Q: The target is a YD repeat-containing protein from Spirosoma endophyticum: MSDGSYVTYSFDGDNVSRSEEFSVNGKLVATITYQYFPDNRLKRVEETNIGGARKIETAMTFAYDNKENLMQMVDLTKYPETGTYQVEMVTRYTNYDSKKNVSDLWTLYPILPTVTLQVNNAATVTQYIEGPDGAEMLFHTSQYVYQYNAQGYPTSHTHTDPGGTLTATYSYVTAQ

The starting minibinder is: MRPSPPRILAVLYRNTTDPRGRRIQERILAFERNGYLVVFIFVIIVEPVGDGERVIRSRRQRVIDLRE

Where do they meet?

A: The binder's four strands lie across a broad site made mostly of target strands, with Tyr79 and the acidic Asp75, Glu88 and Glu130 toward one side, and His140, His157, His159 and Leu166 toward the other. All structures and binding effects here are predictions, plausible but unmeasured. Each mutant is compared with its parent, the best design so far.

Q: What does Glu53 to Arg do in the binder?

A: It is predicted to be very harmful. Glu53 hydrogen-bonds to the backbone of target Thr169 through both its main chain and its side chain. The mutant has no reliable placement, suggesting that a long, positive side chain cannot stand in.

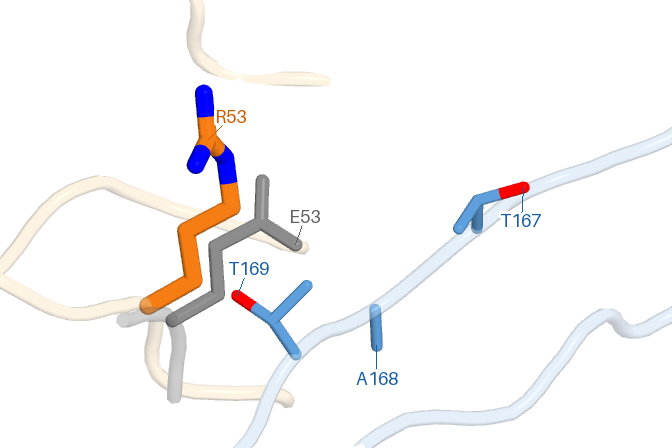
Glu53 to Arg near target Ala168 and Thr169, with the old side chain gray, the new one orange and target residues blue. Throughout, dashed lines are the polar contacts of just the one model drawn; some don't hold up in repeat predictions, and the text doesn't count them.

Q: And Arg27 to Gln?

A: This is predicted to impair binding severely. Arg27 hydrogen-bonds to target Gln127 and rests against His140. Shorter, neutral glutamine may be unable to do both, though the mutant's position is too uncertain to tell.

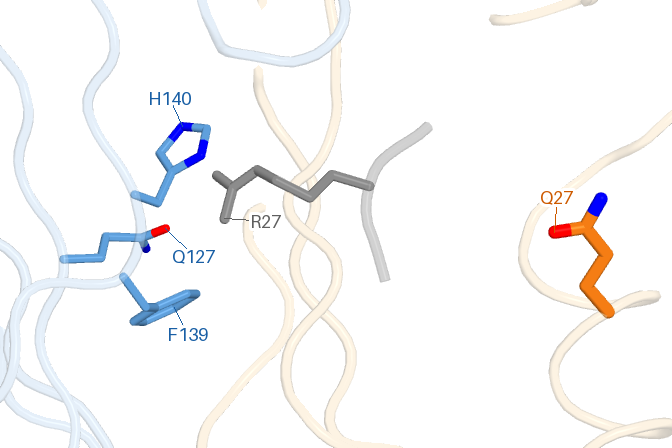
Arg27 to Gln, overlaid on the parent's pose, with target Gln127, Phe139 and His140.

Q: What about Met1 to Thr with Gln25 to Glu?

A: The pair is inferior by the score. Thr1 loses methionine's contact with target Glu81. Glu25, replacing a marginal contact, hydrogen-bonds to target His159, but binder Arg27 trades target Gln127 and His140 for a salt bridge with Asp161. That exchange may be costly.

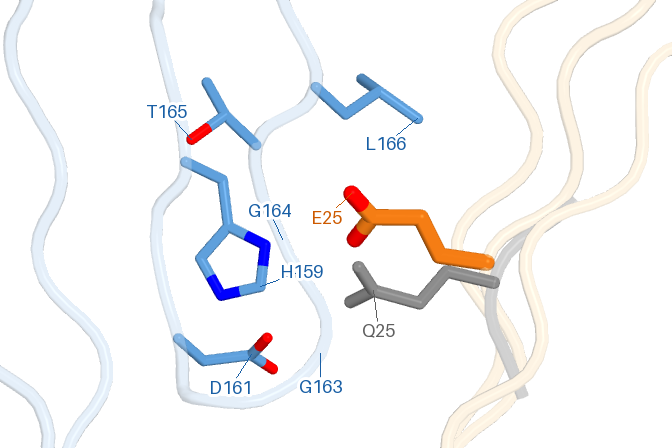
Gln25 to Glu near target His159, Asp161 and Leu166.

Q: Asp51 to Trp with Arg57 to Pro?

A: Together they are computed to be unfavorable. Trp51 gains a backbone hydrogen bond to target Ser171, and Pro57 touches Trp106. However, proline has no amide hydrogen and suits strands poorly, which may explain why the backbone pairing with target Thr107 disappears.

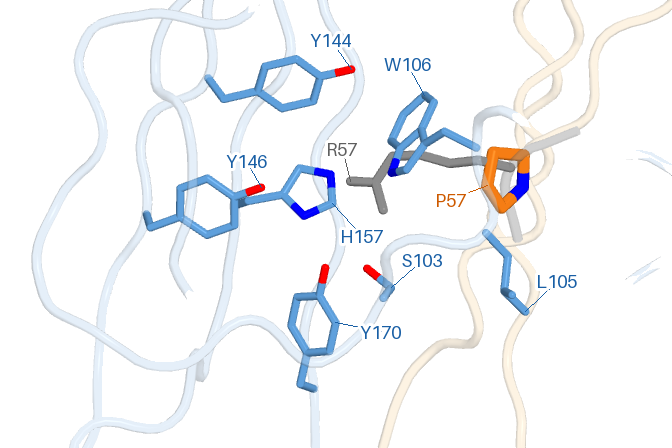
Arg57 to Pro near target Leu105 and Trp106.

Q: How does Tyr36 to Glu fare?

A: It is far inferior by the score. The tyrosine lies against target Ile56, Tyr79 and Pro80. Glutamate keeps Tyr79 and forms a salt bridge with target Arg54, but approaches the like-charged Glu88. Lost packing and repulsion probably outweigh the bridge.

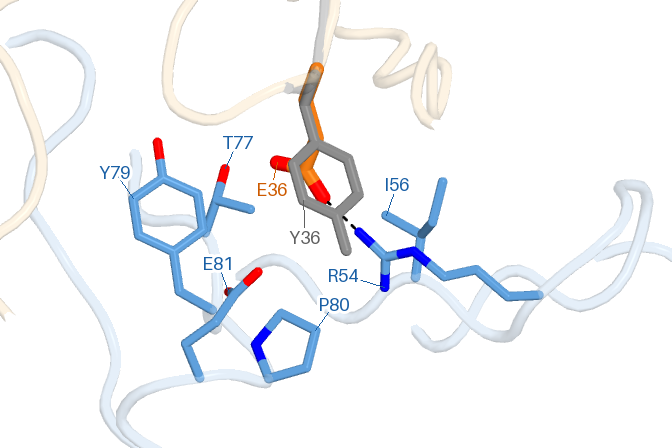
Tyr36 to Glu among target Arg54, Ile56, Tyr79 and Pro80.

Q: Pro5 to Trp, Asn34 to Leu, Gly52 to Ala and Asp65 to Asn?

A: The set is predicted to be harmful. Trp5 extends proline's contact with target Pro132 to Glu130 and Gly131, and Leu34 stays on Tyr79. Position 52 loses its backbone hydrogen bond to target Ser171, and position 65 its salt bridge with Arg54. Either loss could matter.

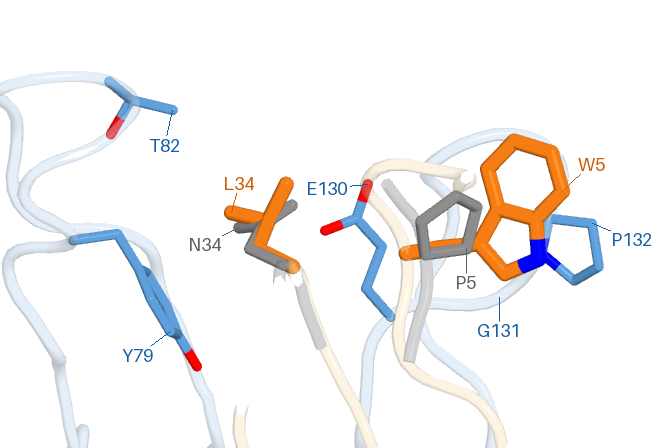
Pro5 to Trp and Asn34 to Leu near target Tyr79, Glu130 and Pro132.

Q: Leu29 to Met with Val38 to Ile?

A: These are predicted to be harmless, with no clear gain, so the parent stays. Met29 covers target Phe139 as leucine does. The larger Ile38 reaches target Glu88, while binder Phe31 and Phe40 lose it, so packing seems merely redistributed.

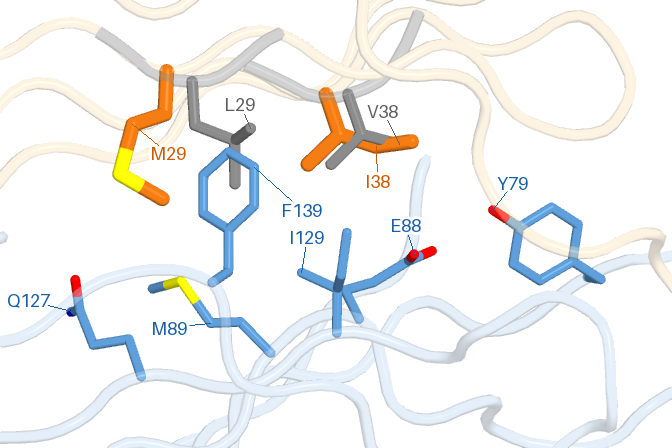
Leu29 to Met and Val38 to Ile near target Glu88 and Phe139.

Q: Phe40 to Tyr with Phe42 to Ile?

A: The combination is computed to be strongly unfavorable. Both phenylalanines press on target Met89, with Phe40 also meeting Asp75 and Glu88, and Phe42 meeting Gln127. The mutant has no dependable pose. The added hydroxyl or the missing ring could be responsible.

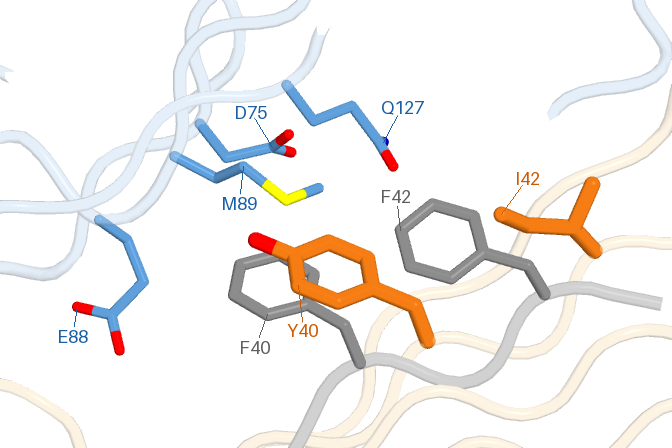
Phe40 to Tyr and Phe42 to Ile around target Met89.

Q: Tyr13 to Trp?

A: The mutation is predicted to impair binding. Tryptophan still touches target His140, Pro162 and Gly163, but loses Asp161 and the hydrogen bond to His140. Tyrosine's hydroxyl appears more useful than a larger ring.

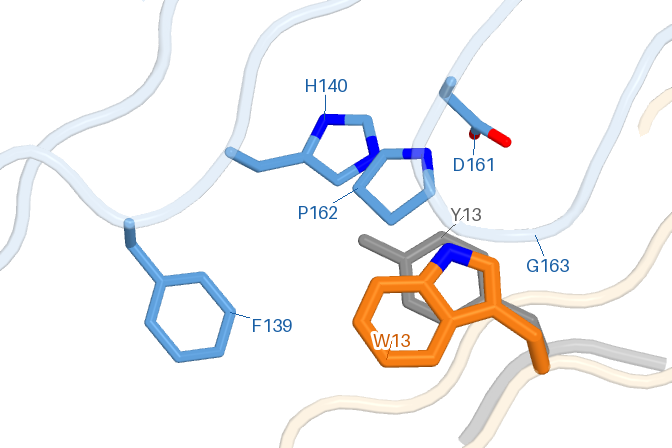
Tyr13 to Trp beside target His140, Asp161 and Pro162.

Q: What happens with Glu53 to Ala?

A: It is predicted to be very harmful. Main-chain pairing with target Thr169 survives, but the side-chain hydrogen bond goes. Together with the arginine mutant, this suggests the carboxylate itself matters.

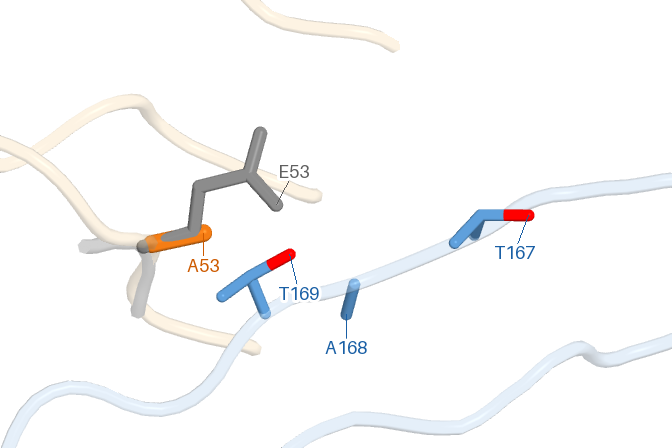
Glu53 to Ala beside target Ala168 and Thr169.

Q: Pro3 to Ala?

A: This mutant is superior by the score and becomes the parent. Proline only grazes target Gln86, whereas alanine settles against it, perhaps because the backbone is freer.

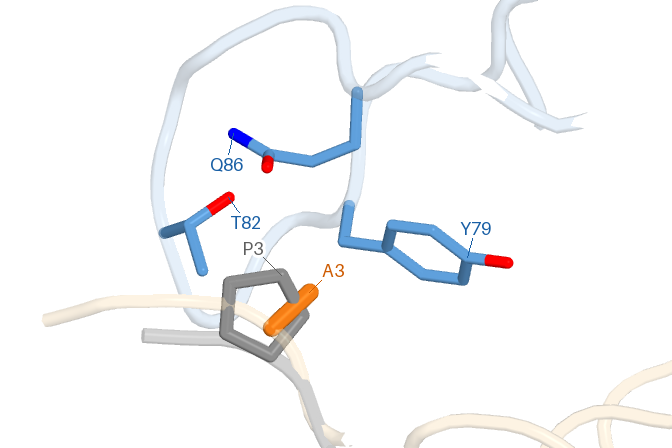
Pro3 to Ala near target Tyr79 and Gln86.

Q: Glu53 to Asp with Gln61 to Arg?

A: The pair is predicted to improve binding, and both are kept. Asp53 preserves the carboxylate and the bonds to target Thr169, adding contact with Ala168. Arg61 exchanges a hydrogen bond to target Thr77 for a salt bridge with Asp75, packing on Thr58 and hydrogen bonds to the Ala59 and Leu76 backbones. Arginine suits these oxygen-rich surroundings, though the credit cannot be divided.

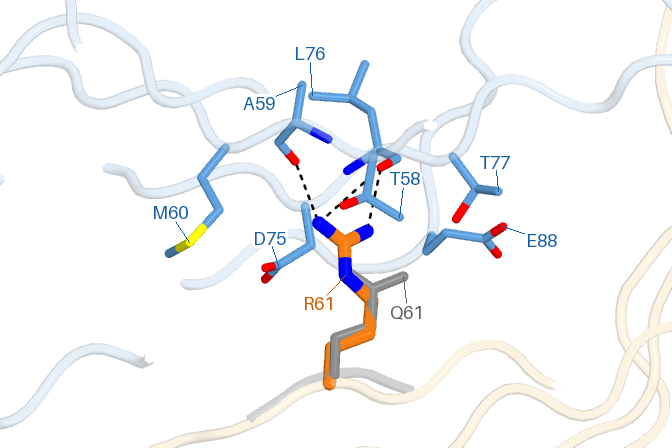
Gln61 to Arg near target Ala59, Asp75 and Leu76.

Q: Phe31 to His with Asn34 to Tyr?

A: They are far inferior by the score. His31 hydrogen-bonds to target Glu88, where phenylalanine simply packs, and touches Ile129. Tyr34 spreads from target Tyr79 to Glu81 and Thr82. These added contacts leave the decline unexplained.

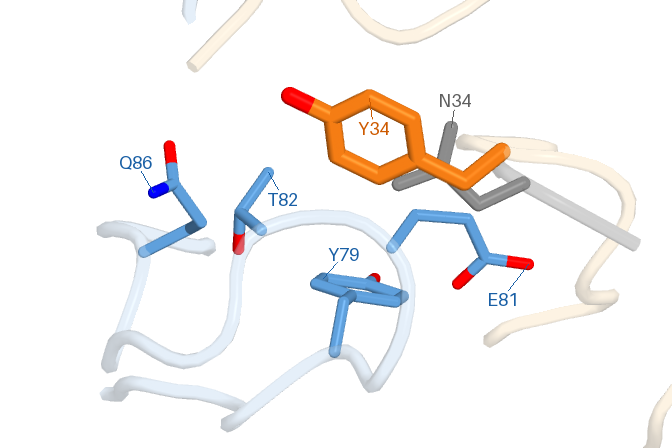
Asn34 to Tyr near target Tyr79, Glu81 and Thr82.

Q: Asn34 to Asp, Val38 to Ile, Ile44 to Lys and Arg57 to Thr?

A: This set is predicted to be helpful and is carried forward. Asp34 stays on target Tyr79, and Ile38 reaches Glu88. Lys44 keeps isoleucine's contact with target Leu166 while its amine hydrogen-bonds to His157 and His159, a plausible source of gain. Thr57 gives up packing on target Trp106 for hydrogen bonds with Leu105 and Thr107.

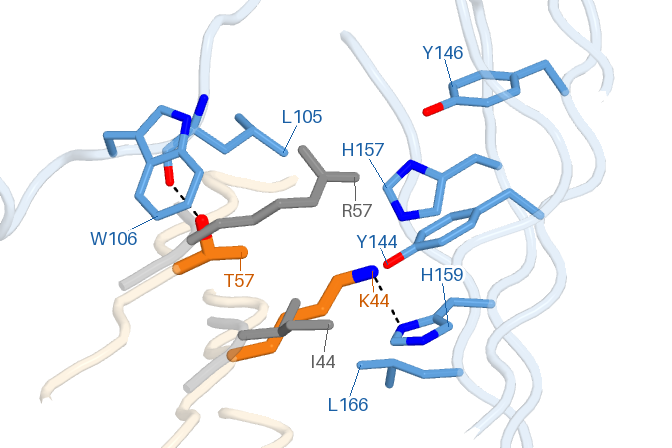
Arg57 to Thr and Ile44 to Lys near target Leu105, His157, His159 and Leu166.

Q: Tyr13 to Phe, Arg27 to Glu, Asp51 to Ile and Asp53 to His?

A: The mutant is computed to be highly unfavorable. Phe13 cannot hydrogen-bond to target His140; Glu27 does, but abandons Gln127. Ile51 remains peripheral, and His53 keeps the bonds to target Thr169 without the negative charge. Positions 13, 27 and 53 are each sensitive alone, so any could contribute.

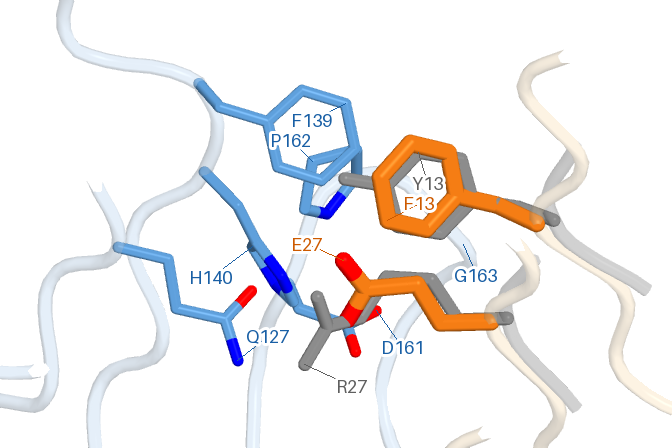
Tyr13 to Phe and Arg27 to Glu around target Gln127 and His140.

Q: Arg2 to Gln, Arg33 to Lys, Lys44 to His and Asp53 to Asn?

A: These are predicted to impair binding greatly. Gln2 loses a salt bridge with target Glu130. Lys33 keeps its bridges to target Glu88 and Glu130 but leaves Tyr79. His44 loses the bonds to target His157 and His159, and Asn53 the main-chain pairing with Thr169. The losses may add up.

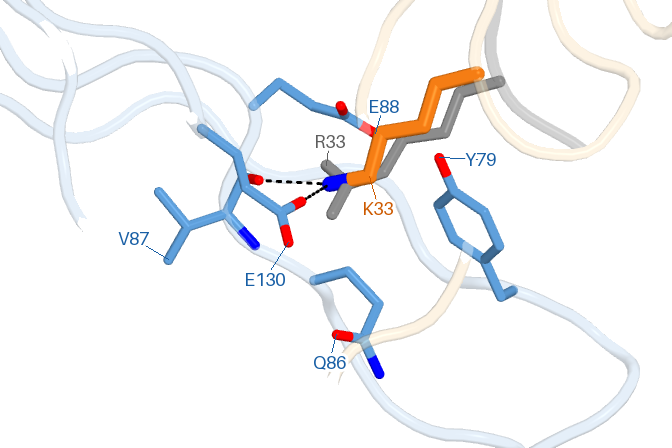
Arg33 to Lys near target Tyr79, Glu88 and Glu130.

Q: Asp34 to Asn, Lys44 to Ile, Asp53 to Glu and Arg61 to Gln?

A: These reversions are far inferior by the score. Asn34 still meets target Tyr79, but Ile44 cannot hydrogen-bond to the histidines, Glu53 leaves Ala168, and Gln61 loses the Asp75 bridge and the backbone bonds. This supports the replaced residues as a group.

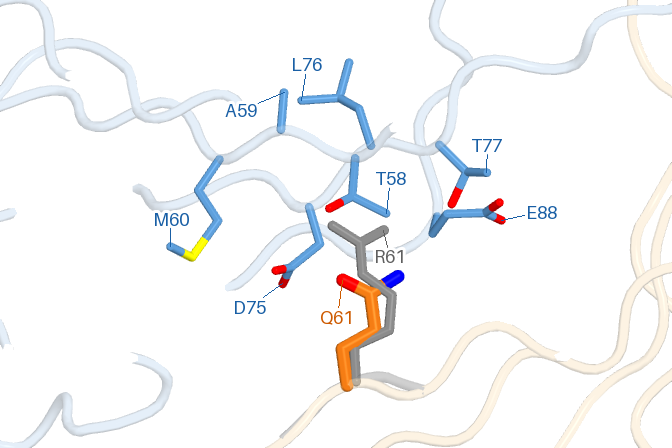
Arg61 to Gln near target Ala59, Asp75 and Leu76.

Q: Thr57 to Arg?

A: It is computed to be neutral, so threonine stays. Arginine swaps the hydrogen bond to target Leu105 for a salt bridge with Asp104 and keeps a backbone link to Thr107. The earlier gain that included Thr57 therefore probably comes from its companion mutations.

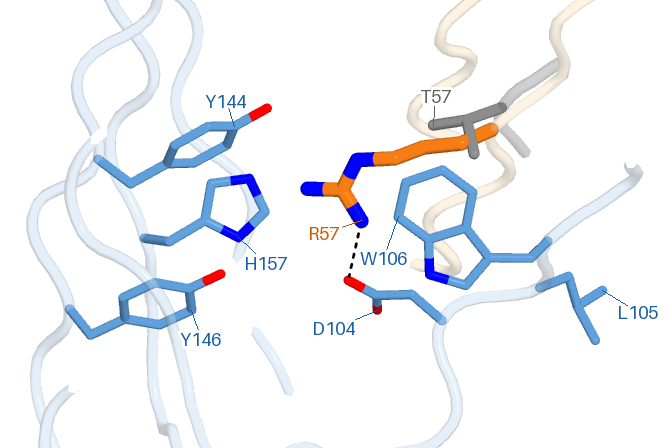
Thr57 to Arg near target Asp104, Leu105 and Trp106.

Q: Which design is best overall?

A: The current parent, far superior to the start by the score, with a confidently predicted interface. It carries Pro3 to Ala, Asn34 to Asp, Val38 to Ile, Ile44 to Lys, Glu53 to Asp, Arg57 to Thr and Gln61 to Arg: MRASPPRILAVLYRNTTDPRGRRIQERILAFERDGYLIVFIFVKIVEPVGDGDRVITSRRRRVIDLRE

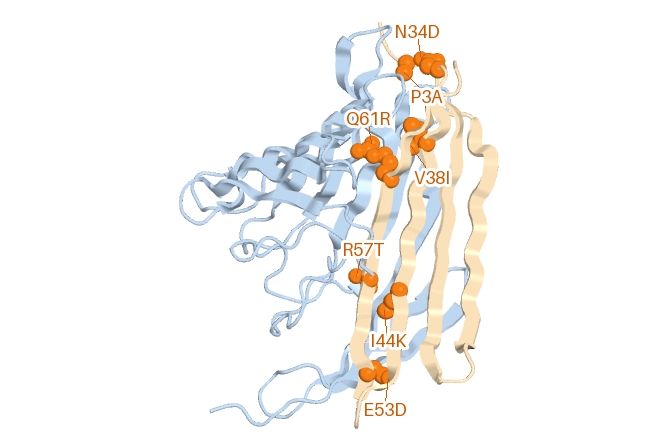
The final complex, with the target pale blue, the binder pale orange and mutated side chains as orange spheres.

Q: What does this target want from a binder?

A: The predictions favor aromatic packing, with binder Tyr36 on target Tyr79 and Pro80, and binder Phe40 and Phe42 on target Met89. Around target His140 and Gln127, they favor tyrosine at binder position 13 and arginine at 27. Position 53 does best with a carboxylate beside target Thr169, and position 3 with alanine rather than proline.

On evidence from combined mutations, they also favor Arg61 by target Asp75, Lys44 by the target's His157 and His159, and Arg2 and Arg33 by target Glu130. Binder positions 29, 38 and 57 appear more tolerant.

They disfavor removing the acid at 53, replacing the ring at 36 with an acid, and probably proline at 57. Extra contacts alone do not ensure better predicted binding, especially when established hydrogen bonds are lost in exchange.